The target is a DUF4920 domain-containing protein from a Xanthomonadales bacterium, and the starting design is a 94-residue minibinder.

Target: MFGAMLLEEGTPLSLGELVENNDKYQDEEVLLATRIAKVCQKKGCFFVAQEGANTARVTFKDYGFFIPTDSGGKDVVLLGTFSRKSVSKEEAEHYAADLGETAPANPEQFEYSIVASAVKIPRG

Starting design: GIRVEVEGDDDNWILRISFEDEGEDITVIIDAEDGEPVPQVIVEDGDFYIYHPLDSDKIKVESPEDFLESEEFEEFLEEVLREVRRIRRAFRRQ

Here is the predicted structure of the unmutated complex.
Amino acid sequence: MFGAMLLEEGTPLSLGELVENNDKYQDEEVLLATRIAKVCQKKGCFFVAQEGANTARVTFKDYGFFIPTDSGGKDVVLLGTFSRKSVSKEEAEHYAADLGETAPANPEQFEYSIVASAVKIPRG
Amino acid sequence: GIRVEVEGDDDNWILRISFEDEGEDITVIIDAEDGEPVPQVIVEDGDFYIYHPLDSDKIKVESPEDFLESEEFEEFLEEVLREVRRIRRAFRRQ
Repeated sequence: MFGAMLLEEGTPLSLGELVENNDKYQDEEVLLATRIAKVCQKKGCFFVAQEGANTARVTFKDYGFFIPTDSGGKDVVLLGTFSRKSVSKEEAEHYAADLGETAPANPEQFEYSIVASAVKIPRG
Repeated sequence: GIRVEVEGDDDNWILRISFEDEGEDITVIIDAEDGEPVPQVIVEDGDFYIYHPLDSDKIKVESPEDFLESEEFEEFLEEVLREVRRIRRAFRRQ
């Protein structure tokens, strides 16, 4: 029942709260309200959630999840398992390519990651 | 009642299974590319959810017809329902 206890009030976290308290939420399932900033150009492989300067890469277990590639800009609520994890230069280059972007010259050593179980995406 | 729709060919097919649970319409979409079925669940409640059942190993069949006739089909739907209900509870407690 830990998940139920953590979500008793049912208020989604913001990405800012999640990042500020990332040690607390490491490997925990969270309910997050956020905004989709970028969607992988391949059908549904991941998206980038963003709030100001804070970002997180949202993926799905087994890559079985597809969101519309034109979902950028939508506010969503998602349920997923959060982690802060290391990113190699090779991984950073791969992610940038999947977004149709050039990898940064000095990629960050860490990123925030969410493996989502569900995303509630508004239709309009 | 369960409604089933199949389209595509032997190597690239889509199976849609639609049913109602707790007043919500649920559509399970199993999208196979080169015989690699990937389940996706959509719950319709004014918005739509995209959700992936955890146990995709149970749909390793070459055709939708074989899967629909299999003993694993009913077990798969029960697992989908368990996960959908868990997710509903997580969203509704807000």

The binder lays its fifth strand alongside a target strand, with backbone hydrogen bonds from Phe48 to target Ile121 and from Ile50 to target Val119. Its fourth strand meets a target loop at Phe66. From its second helix, Phe91 rests against target Leu31, Val77, Leu78, Ala118 and Lys120. All structures and outcomes here are predictions, with no experimental measurement behind them. Each step is compared with the reference, the best design so far.

## Step 1: Strand and helix

The I50M/I87R/F91L variant is predicted to bind far worse than the starting design. Binder Ile50 had covered target Phe65 and Ile67, Ile87 had met target Ala118, and Phe91 had filled the neighboring patch. The variant has no reliable placement. Disturbing three hydrophobic contacts plausibly explains this, but the changes cannot be separated.

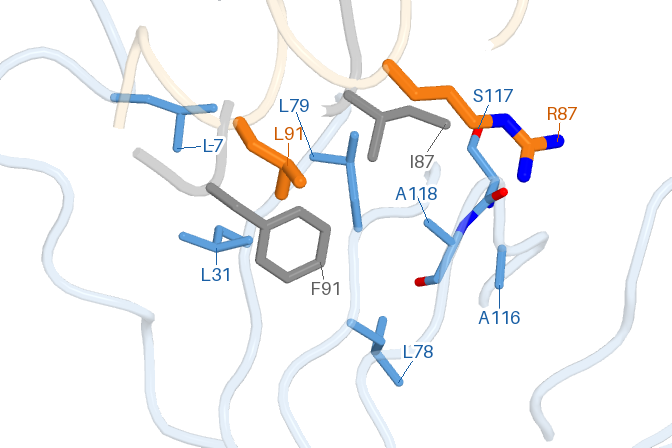
F91L and I87R overlaid on the earlier pose near target Leu31, Leu79 and Ala118, with old side chains gray, new ones orange and target residues blue. Dashes in these pictures mark polar contacts in a single prediction; the text counts only contacts that most of the models share.

## Step 2: Position 91

The F91H variant is modelled to associate far less readily than the reference. No dependable pose remains. Histidine keeps a ring but is smaller and more polar, which probably suits the target's Leu31, Val77 and Leu78 poorly.

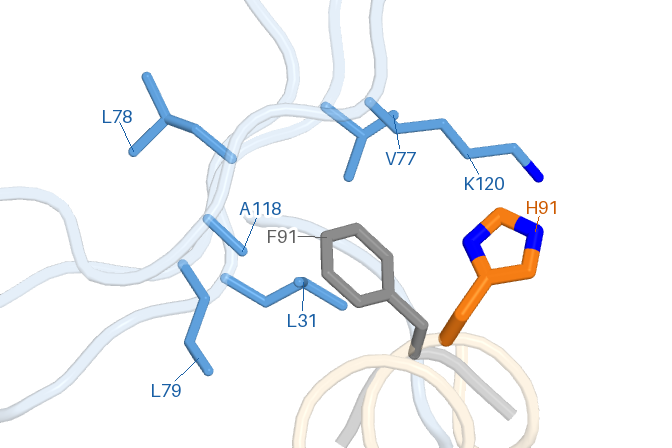
F91H overlaid on the earlier pose among target Leu31, Val77, Leu78 and Ala118.

## Step 3: Position 83

After E83F, the predicted affinity is far lower. The binder's Glu83 only grazes target Ser117, yet with phenylalanine the complex cannot be placed with confidence. So faint a contact does not explain the loss.

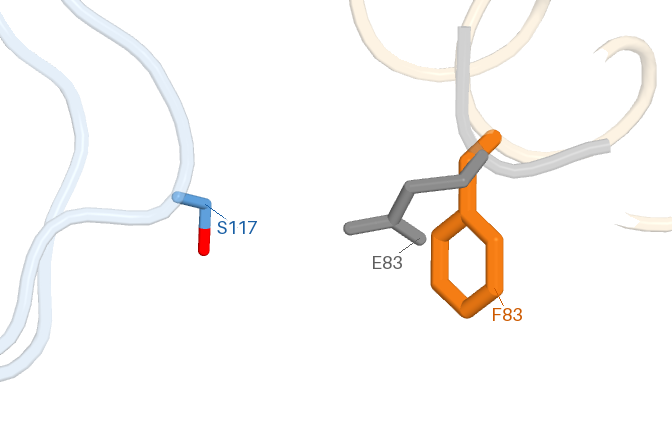
E83F overlaid on the earlier pose beside target Ser117.

## Step 4: Positions 51 and 91

With Y51V/F91N, the modelled binder appears to hold far less tightly. Its position becomes uncertain. Binder Tyr51 had only brushed target Phe65 and Ser117, so a small polar amide replacing Phe91 is the likelier cause, though it is not tested alone.

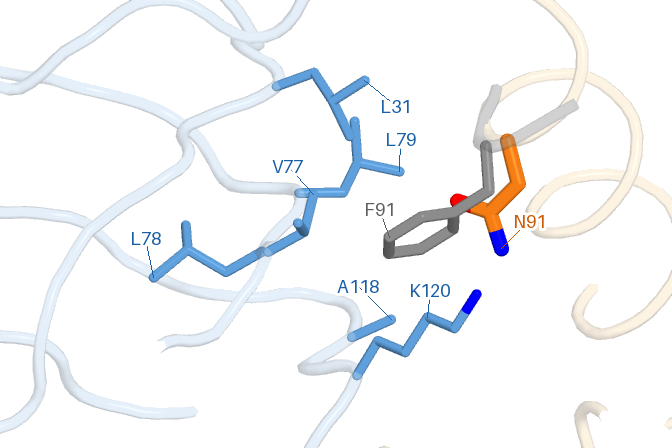
F91N overlaid on the earlier pose near target Leu31, Val77 and Ala118.

## Step 5: Two helix positions

The I87Y/F91Q variant's affinity is estimated to be far below the reference's. Again no convincing pose emerges. Tyrosine may crowd target Ala118, where Ile87 sat, and glutamine offers a polar tip to the hydrophobic patch that held Phe91. The starting design remains the reference.

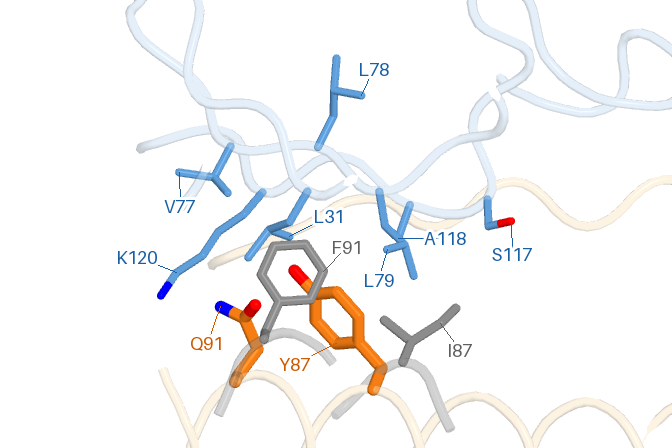
F91Q and I87Y overlaid on the earlier pose near target Leu31, Leu79 and Ala118.

## Step 6: Along the fifth strand

F48Y/Y49N/H52T gives what is predicted to be a better binder. The backbone bond to target Ile121 passes from binder position 48 to Asn49, suggesting that the strand slides by one residue. Asn49 also hydrogen-bonds to target Arg123, whereas Tyr49 had leaned on target Lys120.

Tyr48 leaves target Pro68 to lie across Lys120, Ile121 and Pro122, and its backbone bonds to target Arg123. Thr52 gives up the histidine's bond to the target's Lys61 backbone and lightly meets its Phe65, Ser117 and Ala118. The new alignment may underlie the gain, and all three changes are carried forward.

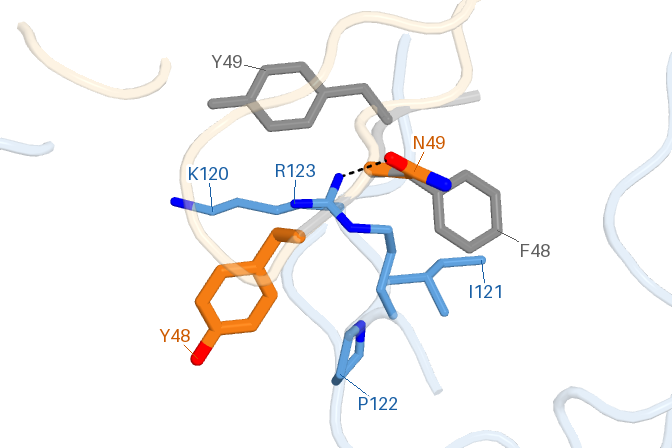
F48Y and Y49N beside target Lys120, Ile121, Pro122 and Arg123, with the old binder overlaid on the new pose.

## Step 7: Position 55

The D55P variant is predicted to bind worse. Proline removes the binder's negative charge near target Asp62 and makes no lasting contact, while binder Thr52 gains contacts with target Ser117 and Ala118. These look favorable, so the cost may lie in proline's restricted backbone and missing amide hydrogen.

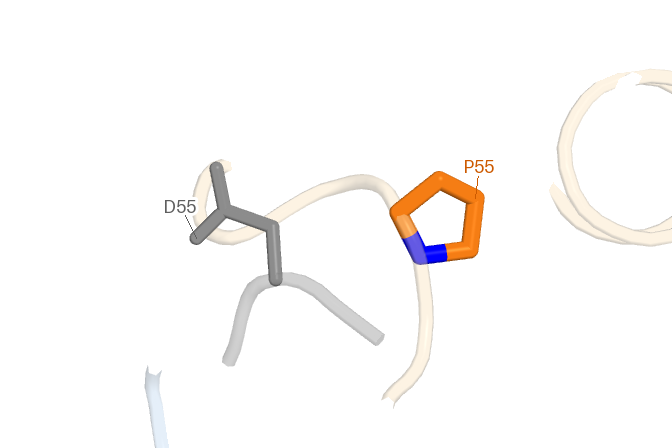
D55P with the old binder overlaid on the new pose and no target residue close enough to draw.

## Step 8: Position 90

The A90I variant is modelled to associate more readily than the reference. Alanine sat against target Leu79, whereas isoleucine only skims target Leu31 and Leu79. Elsewhere, binder Glu44 gains a salt bridge to target Arg123, and Thr52 bonds to the target's Ser117 backbone and meets its Ala118. Binder Asp55 moves away from target Asp62.

The binder also loses the Arg86 salt bridge to target Glu29 and the Ile87 contact with target Ala118. The benefit therefore seems to come from reseating the interface more than from direct packing. A90I is kept.

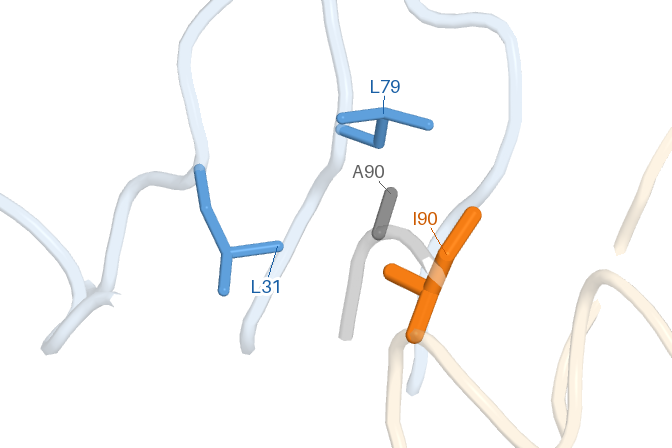
A90I beside target Leu31 and Leu79.

## Step 9: Fourth strand and tail

After V38T/D45V/R93N, the predicted affinity is about the same. Thr38 stays against target Gly64, Val45 forfeits a salt bridge to target Lys120, and Asn93 lets go of target Glu8. Binder Tyr51 and Phe91 each lose some packing too. The contacts do not show what offsets these losses, and the reference stands.

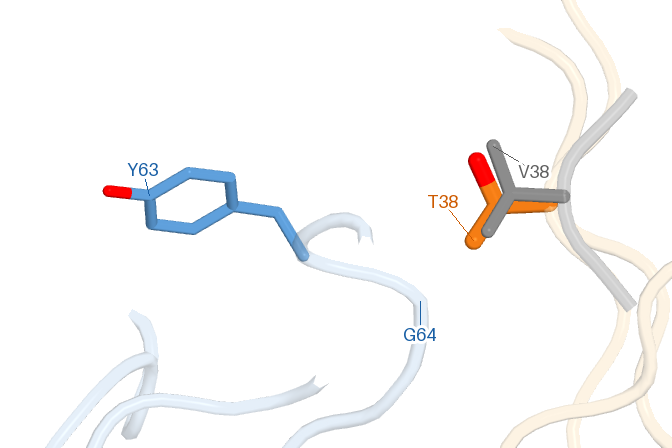
V38T near target Tyr63 and Gly64.

## Step 10: Position 38

With V38T alone, the modelled binder appears to hold less tightly. Threonine retains the contact with target Gly64 and adds target Phe66, but swaps a methyl group for a hydroxyl that may be costly to bury. Binder Asp55 also returns toward target Asp62. The previous step's other changes may have masked this penalty.

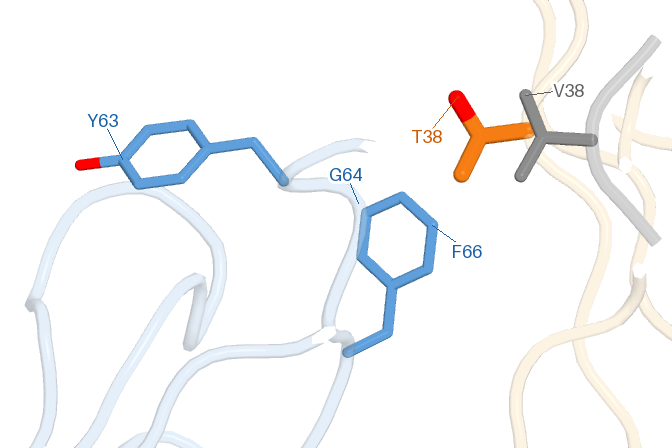
V38T near target Tyr63, Gly64 and Phe66.

## Step 11: Three strands

The D31N/V38A/I50L variant's affinity is estimated to be far below the reference's. Asn31 drops a faint contact with target Lys43, and Ala38 no longer reaches target Gly64. Leu50 still meets target Lys120, but binder Asp45 loses its salt bridge there. Leucine favors strands less than isoleucine does, which may contribute.

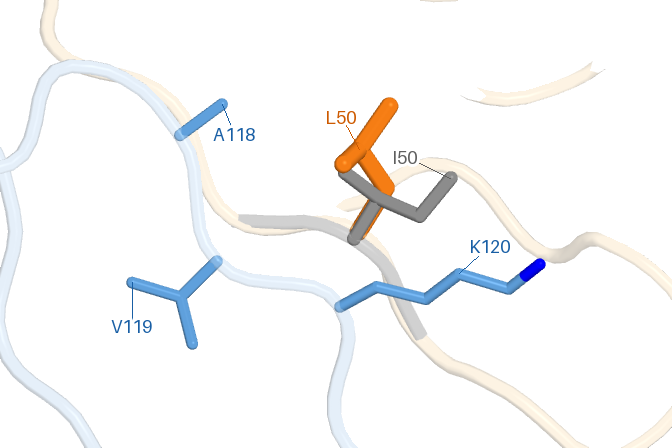
I50L beside target Ala118, Val119 and Lys120.

## Step 12: Positions 44, 48 and 90

E44D/Y48R/I90L gives what is predicted to be a far poorer binder. Asp44 preserves the salt bridge to target Arg123, and Leu90 sits against target Leu79. Arg48, however, brings positive charge close to target Lys120, and both it and binder Asn49 lose hydrogen bonds to target Arg123. Repulsion is a plausible cause, though unproven in a triple change.

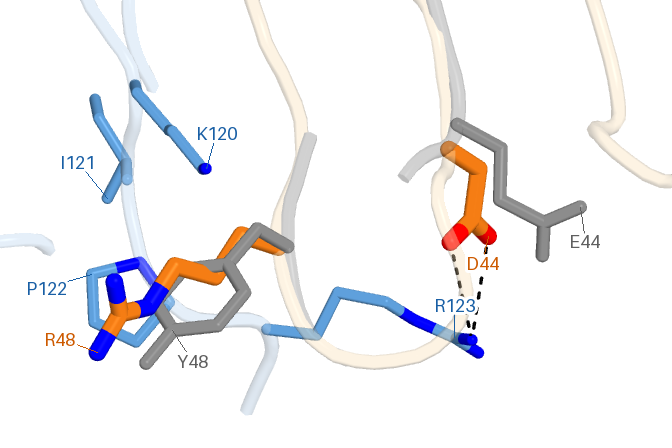
Y48R and E44D beside target Lys120, Ile121, Pro122 and Arg123.

## Step 13: Two prolines

The P39A/P53Y variant is predicted to bind better. Ala39, like the proline before it, hardly reaches target Gly64. Tyr53 keeps contact with target Gly64 and Phe65, leaves Ser117, and extends over the target's Lys61 and Asp62, hydrogen-bonding to the latter. A broad ring with a hydroxyl seems well matched to this partly polar loop, although either proline's removal could also ease a strand. Both changes enter the reference.

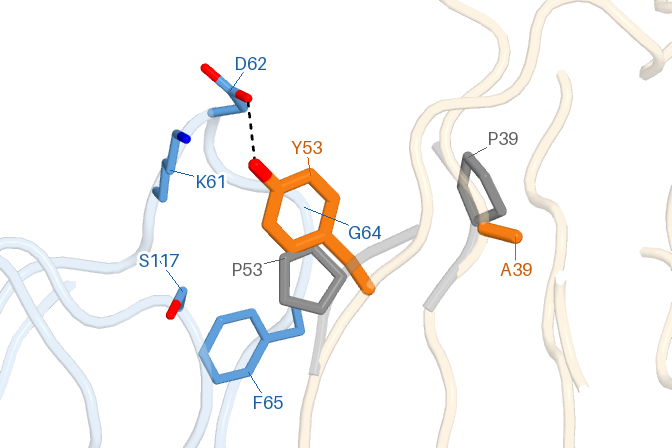
P53Y and P39A near target Lys61, Asp62, Gly64 and Phe65.

## Step 14: Positions 18, 41 and 49

The S18R/V41I/N49D variant is modelled to associate about as readily as the reference. Binder positions 18 and 41 make no persistent contact before or after. Asp49 keeps the backbone bond to target Ile121 and turns a hydrogen bond with target Arg123 into a salt bridge, apparently an even trade. The changes are not retained.

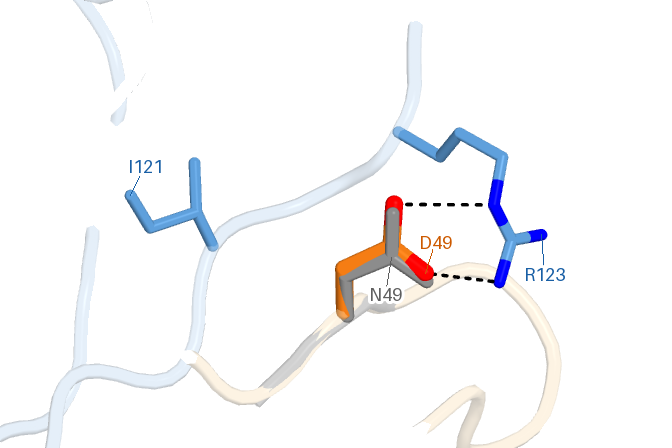
N49D beside target Ile121 and Arg123.

## Step 15: Position 91

After F91W, the predicted affinity is essentially unchanged. Tryptophan keeps target Val77, Ala118 and Lys120, exchanging the target's Leu31 and Leu78 for its Leu7 and Leu79. Binder Asn49 loses its hydrogen bond to target Arg123. The patch seems to accept a larger aromatic ring without rewarding it, so Phe91 stays.

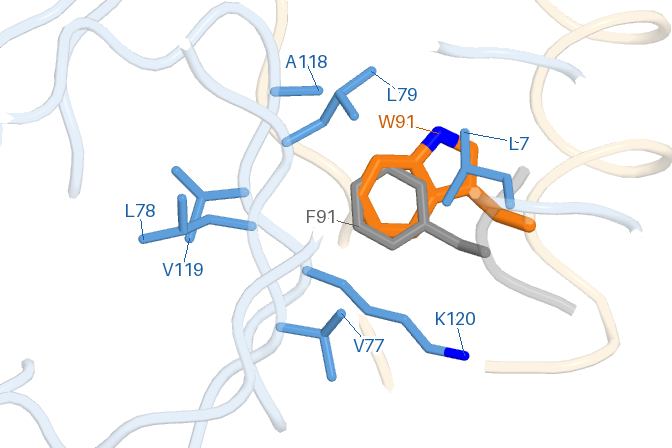
F91W among target Leu7, Val77, Leu79, Ala118 and Lys120.

## Step 16: Middle of the fifth strand

With I50M/Y51F/Y53R, the modelled binder appears to hold far less tightly. Met50 still meets target Lys120. Phe51 keeps the tyrosine's backbone bond to target Val119 but loses target Ile67 and Pro68. Arg53 forms a salt bridge with target Asp62, yet approaches the positive target Lys61 and leaves target Phe65. Binder Asp45 and Tyr48 also lose polar contacts. One new charge pair apparently cannot repay these scattered losses.

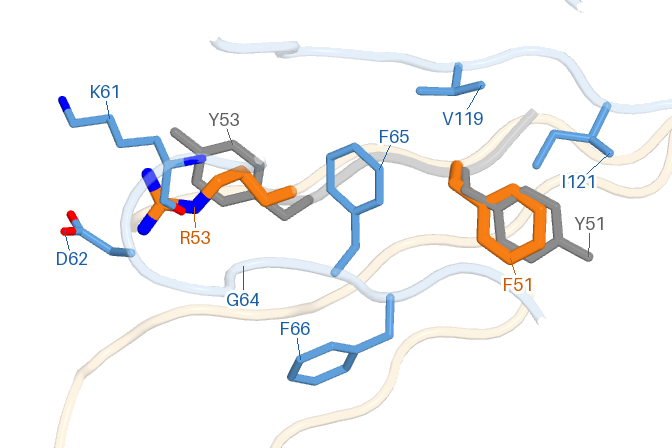
Y51F and Y53R near target Lys61, Asp62, Phe65 and Val119.

## Step 17: Positions 38 and 89

The V38F/R89K variant's affinity is estimated to be close to the reference's. Phe38 covers target Gly64 and reaches target Asp62, while Lys89 gives up the arginine's salt bridge to target Glu8. The two effects could cancel, or both could be small. Neither change is kept.

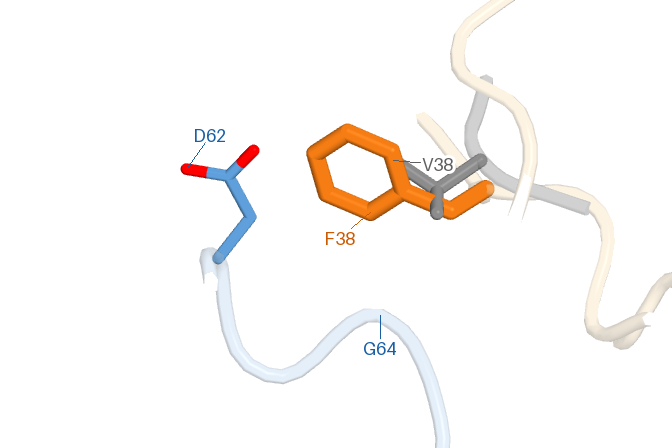
V38F beside target Asp62 and Gly64.

## Step 18: Position 89

R89K alone gives a binder predicted to be on par with the reference. The contact with target Glu8 again disappears, so this salt bridge seems to contribute little. By extension, V38F is probably near neutral too.

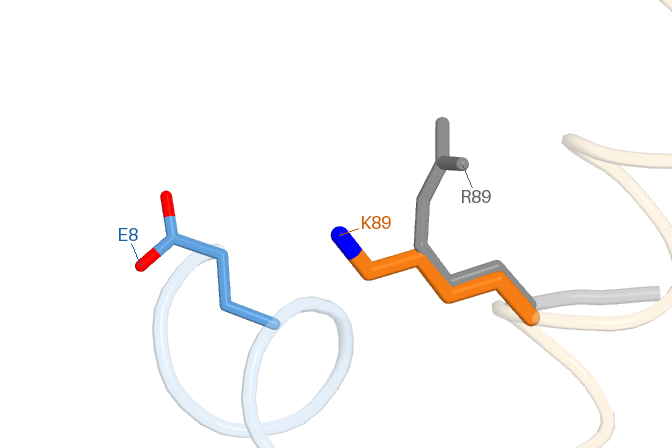
R89K near target Glu8.

## What the target favors

The best design is the one from step 13, combining F48Y/Y49N/H52T, A90I and P39A/P53Y. It is predicted to bind far better than the start, with a confidently modelled interface.

Final design: GIRVEVEGDDDNWILRISFEDEGEDITVIIDAEDGEPVAQVIVEDGDYNIYTYLDSDKIKVESPEDFLESEEFEEFLEEVLREVRRIRRIFRRQ

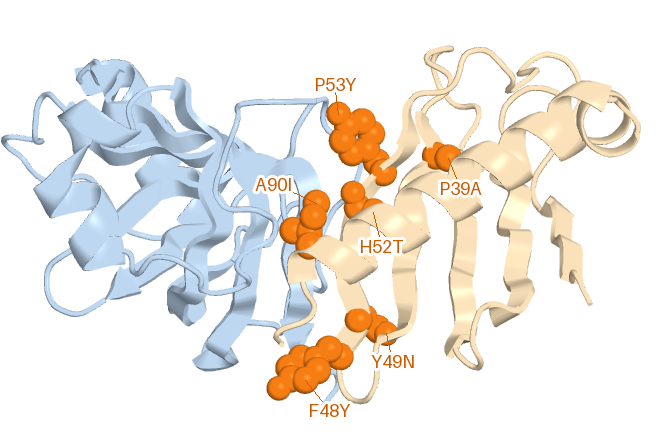
The final complex, with the target pale blue, the binder pale orange and side chains that differ from the start as orange spheres.

The predictions favor a binder strand paired with the target's own, with Asn49 bonded to target Ile121 and Tyr51 to target Val119. Tyrosines at binder positions 48, 51 and 53 cover the target's Lys120 to Pro122, its Phe65, Ile67 and Pro68, and its Lys61 loop, respectively. Asparagine or aspartate at binder position 49 and acidic residues at 44 and 45 complement target Arg123 and Lys120, although individual salt bridges can be dispensable.

On the binder's helix, the predictions favor a large hydrophobic aromatic at 91, phenylalanine or tryptophan, with isoleucine over alanine at 90. Binder position 38 does best with valine or phenylalanine.

They disfavor histidine at 91, threonine at 38, proline at 55 and, in the starting design, phenylalanine at 83. More tentatively, because these changes only appear in combination, they argue against smaller or polar residues at 91, replacing Ile50, and arginine at 48 or 53, where the target already presents a lysine.